# Side-chain swaps in a minibinder against DNA topoisomerase 3

The binder covered a surface of helices and adjoining loops on DNA topoisomerase 3 from Bacteroidales, where nonpolar patches lay among charged and polar side chains. The target sequence shown may represent a single domain of the enzyme.

Target sequence: MKTAIIAEKPSVAREIAGIVGATSKEDGFMHGNGYMVTWAFGHLLTLAMPEEYGFTGFSREHLPIIPPTFKLVPRQVREGKEYKADAGALRQLKIIWHVFDSCDTIIVATDAGREGELIFRLIYTYLNCTKPFQRLWISSLTDKAIKEGLQKLKQGSDYDSLYHAAKTRSEADWLVGYPR

Starting binder: MKSEREEFIEYIRSKIEKNFKEFEEKQEYANSRLEDLAERYEESDDSDEYEEIEEQYEELIAEELKKAEQVVKKFEYLIKMVKRFYKQLKKEQ

Structure prediction before any mutation:
Amino acid sequence: MKTAIIAEKPSVAREIAGIVGATSKEDGFMHGNGYMVTWAFGHLLTLAMPEEYGFTGFSREHLPIIPPTFKLVPRQVREGKEYKADAGALRQLKIIWHVFDSCDTIIVATDAGREGELIFRLIYTYLNCTKPFQRLWISSLTDKAIKEGLQKLKQGSDYDSLYHAAKTRSEADWLVGYPR
Amino acid sequence: MKSEREEFIEYIRSKIEKNFKEFEEKQEYANSRLEDLAERYEESDDSDEYEEIEEQYEELIAEELKKAEQVVKKFEYLIKMVKRFYKQLKKEQ
């Protein structure tokens, strides 16, 4: 049995990796002792812009777009007048996919608030992952807090409302004022 | 000069910001209490105290999740209002 751990940033992932014995370094993850520890660096994914739905700008000022479902795309960076996927985000998403695919279960070690839940759940959804996951809930990065948290993991689905709160906020913002 | 659409959108944006600000403020308070529990956990070697701390931890998390559920309902309502308003605008074209 292999266990994936995902943190919101590399520094947190490195601390957890040290504690669980995942000391072998690879590009975008660490592994060892039955663990593969990877990371995000903030939000790797965002809601697709209107152009992704085949809609054009408004013929009447402020006519809005209502997508049938909201789509996720990798984080975008602006190059001149165009938006392109952030190459670093793409690379790390592929690495996370590899880590999740290689493991039987996932420990979610992103910050246990709204933002950290959103970071993980967007990745999980985008990758169409079906692996079971549990939440590591800690308030500090001390060795004791992490070790005890790993002994008392929380059910991942218990945190659905935090994810849904962040998701509905993002969708509401998109509908009323996605700036360019 | 603002149109009816612009006024509606500004109203919805202000409601989004208000709802989320209230949620964030309550979350900061809860986080402070979680930090206090984590500190007690670090300092204790008493199994009875561990059980008490864990129970308080679970209660605090449950309160936060319930507040999050309430916020979801508020945002879902706002999304429904926006969709209804936009659908009406399209009919008038």
């Amino acid at each position: 049995m292999k266990t994936a751990i995902i943190a919101e940033k590399p520094s947190v992932a490195r601390e957890i990796a040290g504690i669980v014995g995942a000391t072998s370094k690879e590009d975008g993850f660490m592994h060892g002792n039955g663990y593969m520890v990877t990371w995000a660096f903030g939000h790797l994914l965002t809601l697709a812009m209107p152009e992704e739905y085949g809609f054009t700008g408004f013929s009447r000022e402020h006519l809005p777009i209502i997508p049938p479902t909201f789509k996720l795309v990798p984080r975008q960076v602006r190059e001149g007048k165009e938006y392109k996927a952030d190459a670093g985000a793409l690379r790390q998403l592929k690495i996370i996919w590899h880590v999740f695919d290689s493991c039987d279960t996932i420990i979610v070690a992103t910050d246990a608030g709204r933002e950290g839940e959103l970071i993980f759940r967007l990745i999980y959804t985008y990758l169409n992952c079906t692996k079971p996951f549990q939440r590591l809930w800690i308030s500090s990065l001390t060795d004791k807090a992490i070790k005890e948290g790993l002994q008392k993991l929380k059910q991942g689905s218990d945190y659905d409302s935090l994810y849904h709160a962040a998701k509905t906020r993002s969708e509401a913002d998109w509908l009323v004022g996605y700036p360019r | 000069m603002k149109s009816e659409r612009e006024e509606f959108i500004e109203y919805i944006r202000s409601k989004i910001e208000k709802n989320f600000k209230e949620f964030e403020e309550k979350q900061e308070y809860a986080n402070s209490r979680l930090e206090d529990l984590a500190e007690r956990y670090e300092e204790s070697d008493d199994s009875d105290e561990y059980e008490e701390i864990e129970e308080q931890y679970e209660e605090l998390i449950a309160e936060e999740l319930k507040k999050a559920e309430q916020v979801v309902k508020k945002f879902e309502y706002l999304i429904k209002m926006v969709k209804r308003f936009y659908k009406q605008l399209k009919k008038e074209q």

The 93-residue minibinder laid two long helices across this surface, reaching from the target's Ile66 and Val176, past Arg114 and Arg169, to Trp137 and Lys154. All structures and effects on binding were predicted by computer rather than measured. Each variant was made from, and compared with, the best design so far, called the reference.

## E69G

Glu69, in the binder's second helix, only grazed the target's Ser161. The E69G variant was predicted to be a weaker binder than the reference, and the swap was dropped.

The variant could not be placed on the target with confidence. Because the original contact was so slight, a plausible cause was glycine's flexibility, which tends to destabilize helices.

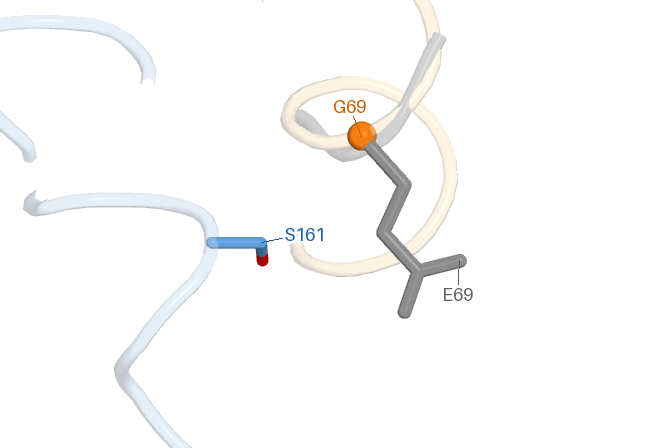
The E69G swap beside the target's Ser161, with the old side chain in gray, the new residue in orange and the target in blue. Here and below, any dashes link polar atoms that lie close in one sampled model; the text counts only contacts that most of the models share.

## I9N

Ile9, early in the binder's first helix, rested against the target's Val176. For the I9N variant, predicted binding deteriorated, so isoleucine stayed.

No reliable model of the complex emerged. Asparagine is close to isoleucine in size, but a valine side chain offers its amide no hydrogen-bond partner, so the swap probably gave up a hydrophobic contact for nothing in return.

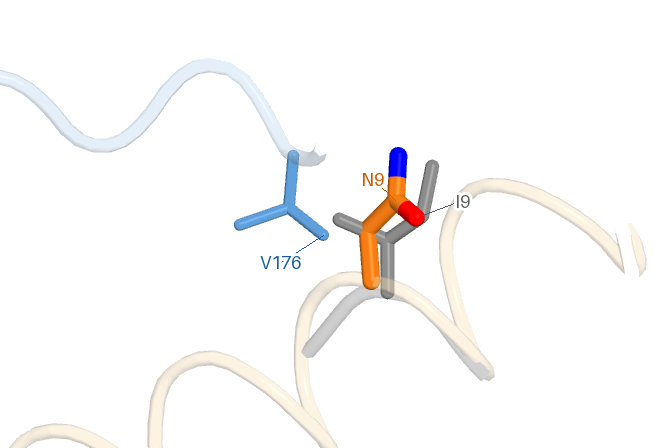
The I9N swap next to the target's Val176.

## F75Y

Phe75, in the binder's second helix, lay against Thr168 and Arg169 of the target. In the prediction, the F75Y variant engaged the target less strongly than the reference did, and it was set aside.

Its position on the target was uncertain. Tyrosine adds only a hydroxyl, which may have lacked either room or a polar partner where the ring met the target's helix.

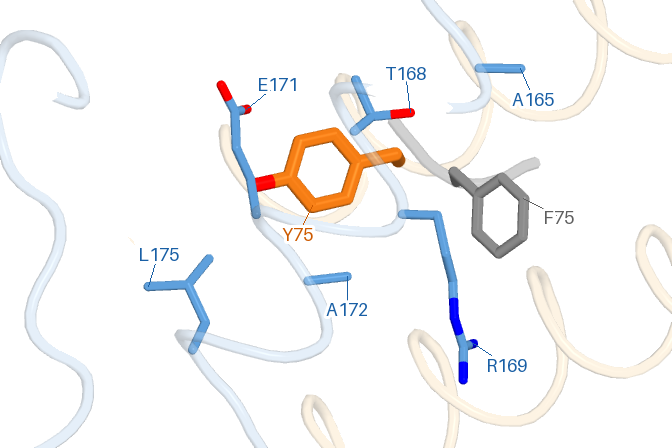
The F75Y swap among target residues including Thr168, Arg169 and Ala172.

## F20R

Phe20, in the binder's first helix, pressed against the target's Arg114 and Arg169. The F20R variant was computed to be a far weaker binder than the reference and was not kept.

No binding arrangement could be assigned with confidence, but charge offered a likely explanation. An aromatic face can attract the positive end of an arginine, whereas another arginine would be repelled by both target side chains.

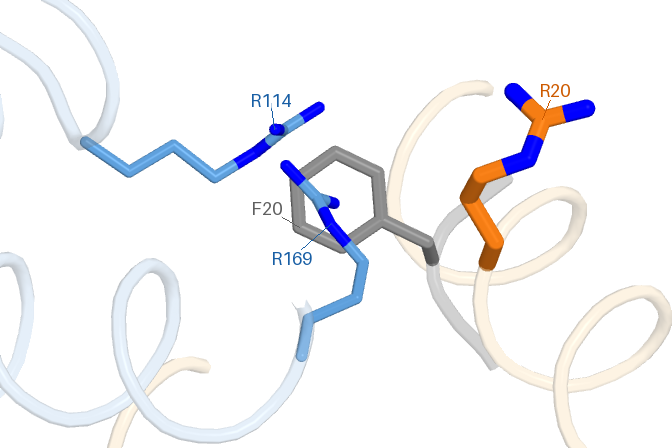
The F20R swap with the target's Arg114 and Arg169.

## L65N

Leu65, in the binder's second helix, nestled against the target's Tyr159 and Leu162, while its backbone hydrogen-bonded to Ser161. For the L65N variant, predicted binding improved greatly, and this design became the reference.

Asn65 formed a hydrogen bond to the backbone of the target's Asp158 and lay against Ser161. Contacts also changed far from the swap. The binder's Arg5 gained hydrogen bonds to the target backbone at Arg60 and Leu63, and its Phe23 reached the target's Leu162. Meanwhile, the binder's Tyr41 and Ser44 lost contacts with the target's Lys144, and its Glu54 lost a salt bridge to the target's Lys152.

An amide can bond to exposed backbone as a leucine side chain cannot. The distant changes suggested that the binder had also settled differently, so the benefit may not have come from that bond alone.

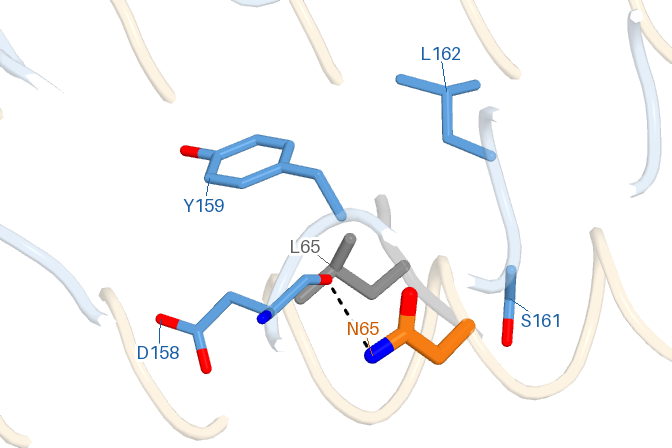
The L65N swap beside the target's Asp158, Tyr159, Ser161 and Leu162.

## I53R

In the new reference, Ile53 of the binder's second helix made only glancing contact with the target's Trp137. As modelled, the I53R variant engaged the target less strongly than the reference did, and isoleucine was retained.

Arg53 found no lasting partner. The binder's Ala38 lost its packing against the target's Ile138 and Ser139, although its Glu42 gained contact with Ile138 and its Asp45 formed a salt bridge with the target's Lys144. The long, charged side chain may have disturbed the fit along this target loop.

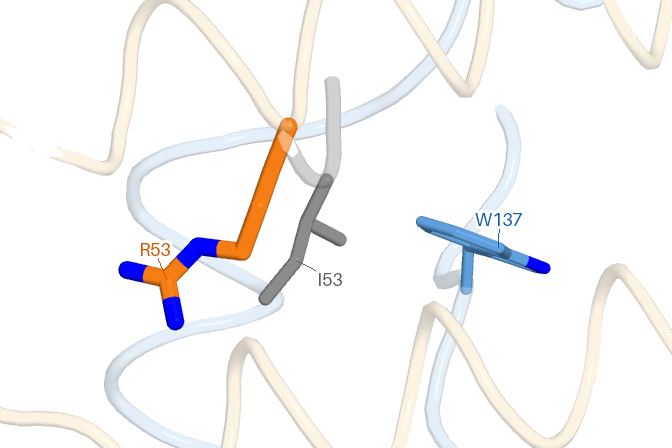
The I53R swap near the target's Trp137.

## F23H

Phe23, in the binder's first helix, covered Leu162 and Ala165 of the target. The F23H variant was predicted to be a much weaker binder than the reference and was discarded.

The modelling yielded no dependable complex. Histidine keeps a flat ring but is smaller and more polar, which probably made it a poor match for two purely nonpolar side chains.

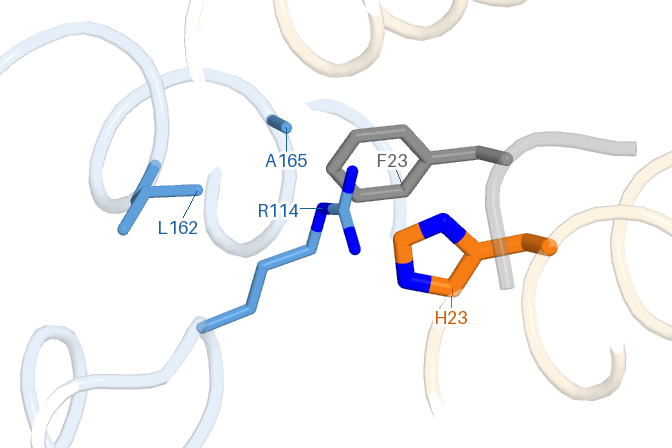
The F23H swap with the target's Arg114, Leu162 and Ala165.

## E42R

Glu42, near the end of the binder's first helix, hydrogen-bonded to the target's Ser139 and Ser140, including the backbone of Ser139. It also packed against Ser139 and Ala145, and its own backbone bonded to the target's Lys144. For the E42R variant, computed binding deteriorated, leaving the reference unchanged.

Arg42 kept the backbone bond and the contact with Ala145 but lost the interactions with both serines. A carboxylate accepts hydrogen bonds from hydroxyls and backbone amides, and arginine, a longer donor, apparently could not take over that role.

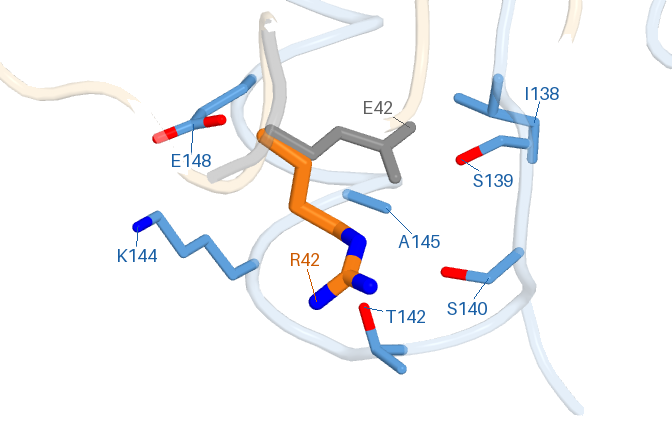
The E42R swap among target residues including Ser139, Ser140, Lys144 and Ala145.

## Y57V

Tyr57, in the binder's second helix, lay against the target's Trp137 and Lys154 and hydrogen-bonded to its Asp158 and Tyr159. The Y57V variant was predicted to engage the target far less strongly than the reference did, so tyrosine stayed.

Val57 merely brushed Trp137. Nearby contacts were reshuffled: the binder's Leu34 gained packing on that tryptophan while its Leu37 lost it, and its Ala38 came away from the target's Ile138 and Ser139. Valine was probably too short to replace the ring, and it had no hydroxyl for the polar partners.

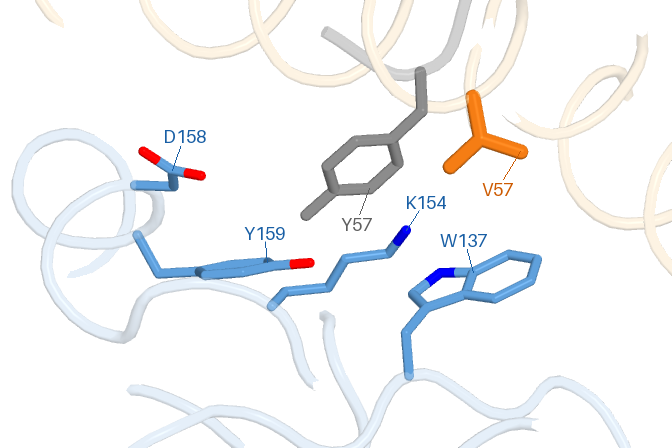
The Y57V swap with the target's Trp137, Lys154, Asp158 and Tyr159.

## F20L

The binder's Phe20 still rested against the target's Arg114 and Arg169. The F20L variant was, by prediction, a far weaker binder than the reference, and it was not carried forward.

Its placement was too uncertain to reveal new contacts. Leucine preserved hydrophobicity but probably offered the arginines' charged groups no attraction to replace that of the ring.

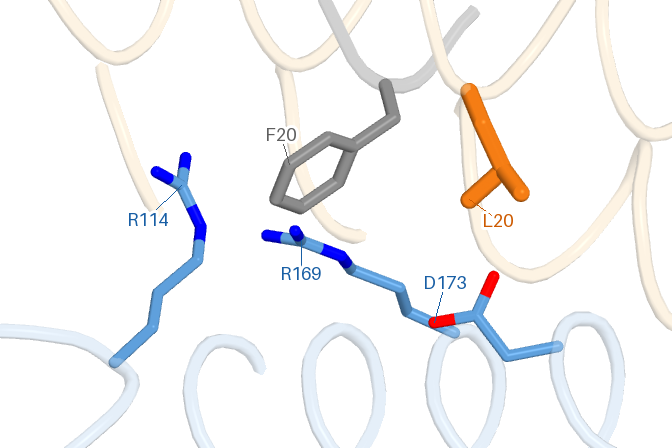
The F20L swap near the target's Arg114, Arg169 and Asp173.

## Y57H

The binder's Tyr57, with its packing against the target's Trp137 and Lys154 and its hydrogen bonds to Asp158 and Tyr159, was next swapped for histidine. For the Y57H variant, modelled binding deteriorated sharply, and the reference stood.

His57 kept the packing but made neither hydrogen bond. Elsewhere, the binder's Arg5 lost its bond to the target's Leu63, and its Ala38 lost contact with the target's Ile138. Together with Y57V, this suggested that a ring alone was insufficient and that the reach of the tyrosine hydroxyl mattered.

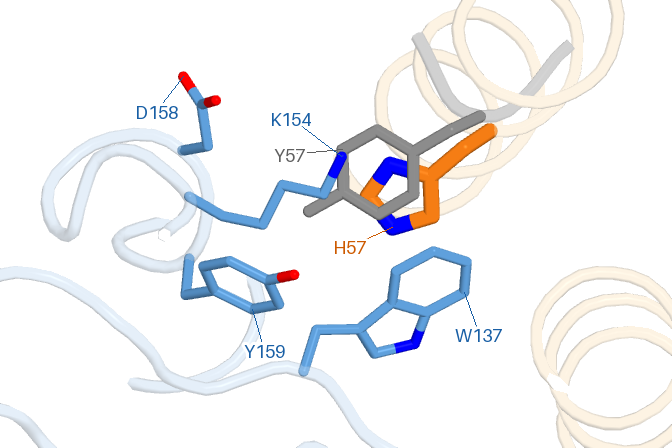
The Y57H swap beside the target's Trp137, Lys154, Asp158 and Tyr159.

## Y86L

Tyr86, late in the binder's second helix, sat against Pro64 and Ile66 in a target loop. In the computed comparison, the Y86L variant engaged the target less strongly than the reference did, and the swap was dropped.

Leu86 touched the same residues. The binder's Arg5 moved a hydrogen bond from the target backbone at Arg60 to His62, and its Ala38 and Ile61 lost packing contacts farther away. A broad ring may have covered the loop better, but the contacts did not clearly explain the result.

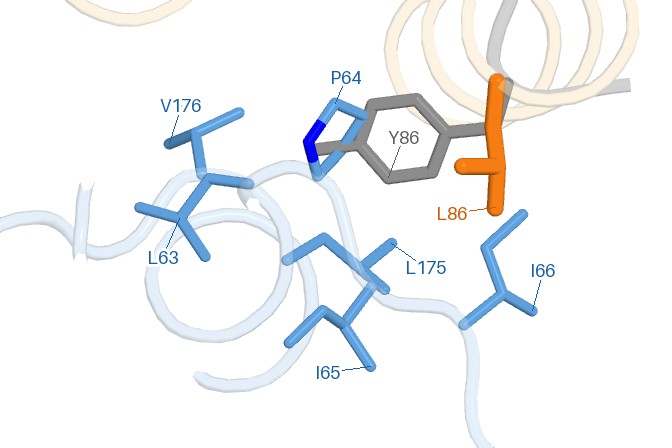
The Y86L swap among target residues including Pro64, Ile66 and Leu175.

## E54Y

Glu54, in the binder's second helix, formed a salt bridge with the target's Lys154. The E54Y variant was predicted to be a much weaker binder than the reference, so glutamate remained.

Tyr54 instead lay against the target's Trp137 and Lys152. New contacts appeared, including a salt bridge from the binder's Glu51 to that lysine, but the binder's Phe23 lost the target's Leu162, and its Ala38 lost Trp137 and Ile138. The gains apparently did not repay the loss of the original charge pair and packing.

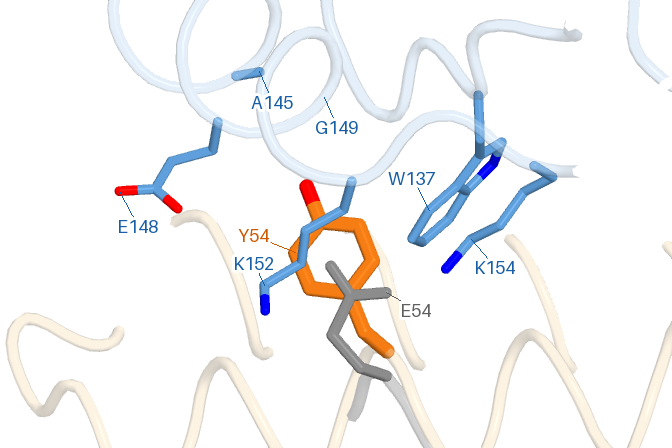
The E54Y swap near the target's Trp137, Lys152 and Lys154, with the old binder laid onto the new pose.

## E54I

The binder's Glu54, still paired with the target's Lys154, was then swapped for isoleucine. For the E54I variant, predicted binding deteriorated greatly, and the reference was kept.

No trustworthy bound structure was obtained. Aromatic and aliphatic replacements had both fared badly, pointing to the missing negative charge as the likely shared cause.

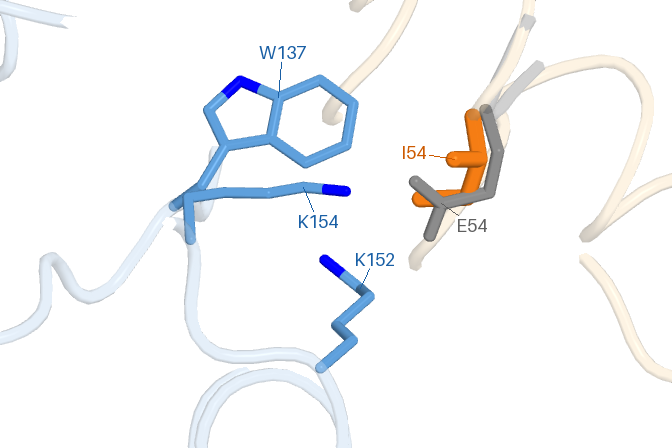
The E54I swap near the target's Trp137, Lys152 and Lys154, with the variant laid onto the earlier design's pose.

## F20D

The binder's Phe20, lying against the target's Arg114 and Arg169, was swapped for aspartate. The F20D variant was predicted to be a stronger binder than the reference and took its place.

Asp20 formed salt bridges with both arginines and still packed against Arg169. The binder's Glu24 lost its own salt bridge to Arg114, while its Ile79 gained contact with the target's Glu171. Attraction to positive charge could account for the whole series at this position: arginine would be repelled, leucine offered little, phenylalanine supplied an aromatic face, and aspartate supplied a full opposite charge.

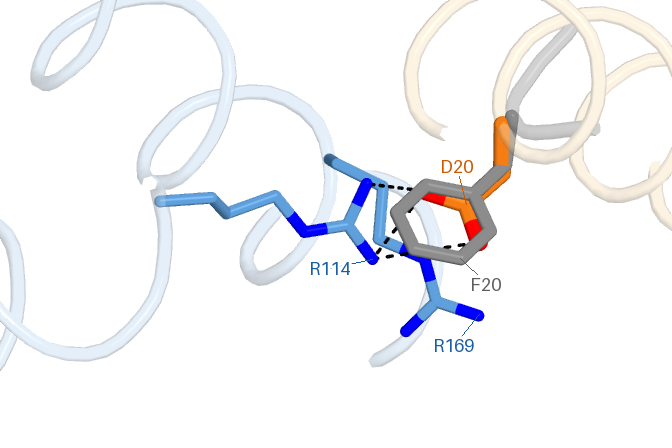
The F20D swap with the target's Arg114 and Arg169.

## The F20D/L65N design

The best design overall carried F20D/L65N. It was predicted to bind far better than the starting design, and its interface was modelled with confidence.

Final binder: MKSEREEFIEYIRSKIEKNDKEFEEKQEYANSRLEDLAERYEESDDSDEYEEIEEQYEELIAEENKKAEQVVKKFEYLIKMVKRFYKQLKKEQ

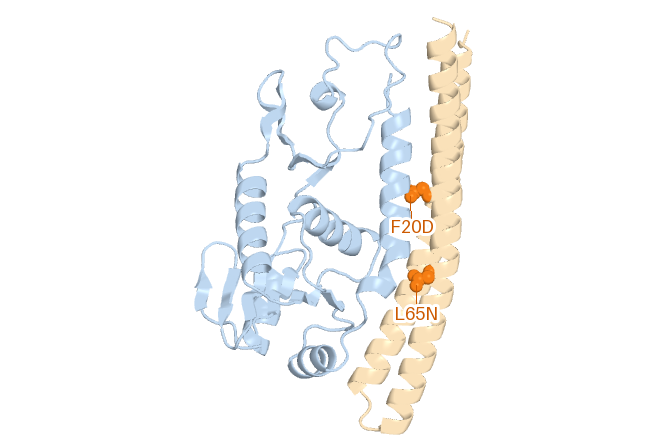
The whole final complex, with the target in pale blue, the binder in pale orange and the F20D/L65N side chains as orange spheres.

## What this target wants from a binder

The predictions favored polar side chains matched to particular target partners. These were aspartate at binder position 20 for Arg114 and Arg169, glutamate at 42 for Ser139 and Ser140, glutamate at 54 for Lys154, and asparagine at 65 for the backbone of Asp158. At binder position 57 they favored tyrosine, which both packed against the target's Trp137 and reached its Asp158 and Tyr159.

For the other packing sites tested, they favored isoleucine at binder positions 9 and 53, phenylalanine at 23 and 75, and tyrosine at 86. They disfavored added polarity at 9, 23 and 75, arginine at 20, 42 and 53, and glycine within the helix at 69. Leucine at 20, uncharged bulk at 54 and smaller side chains at 57 and 86 were also predicted to weaken binding.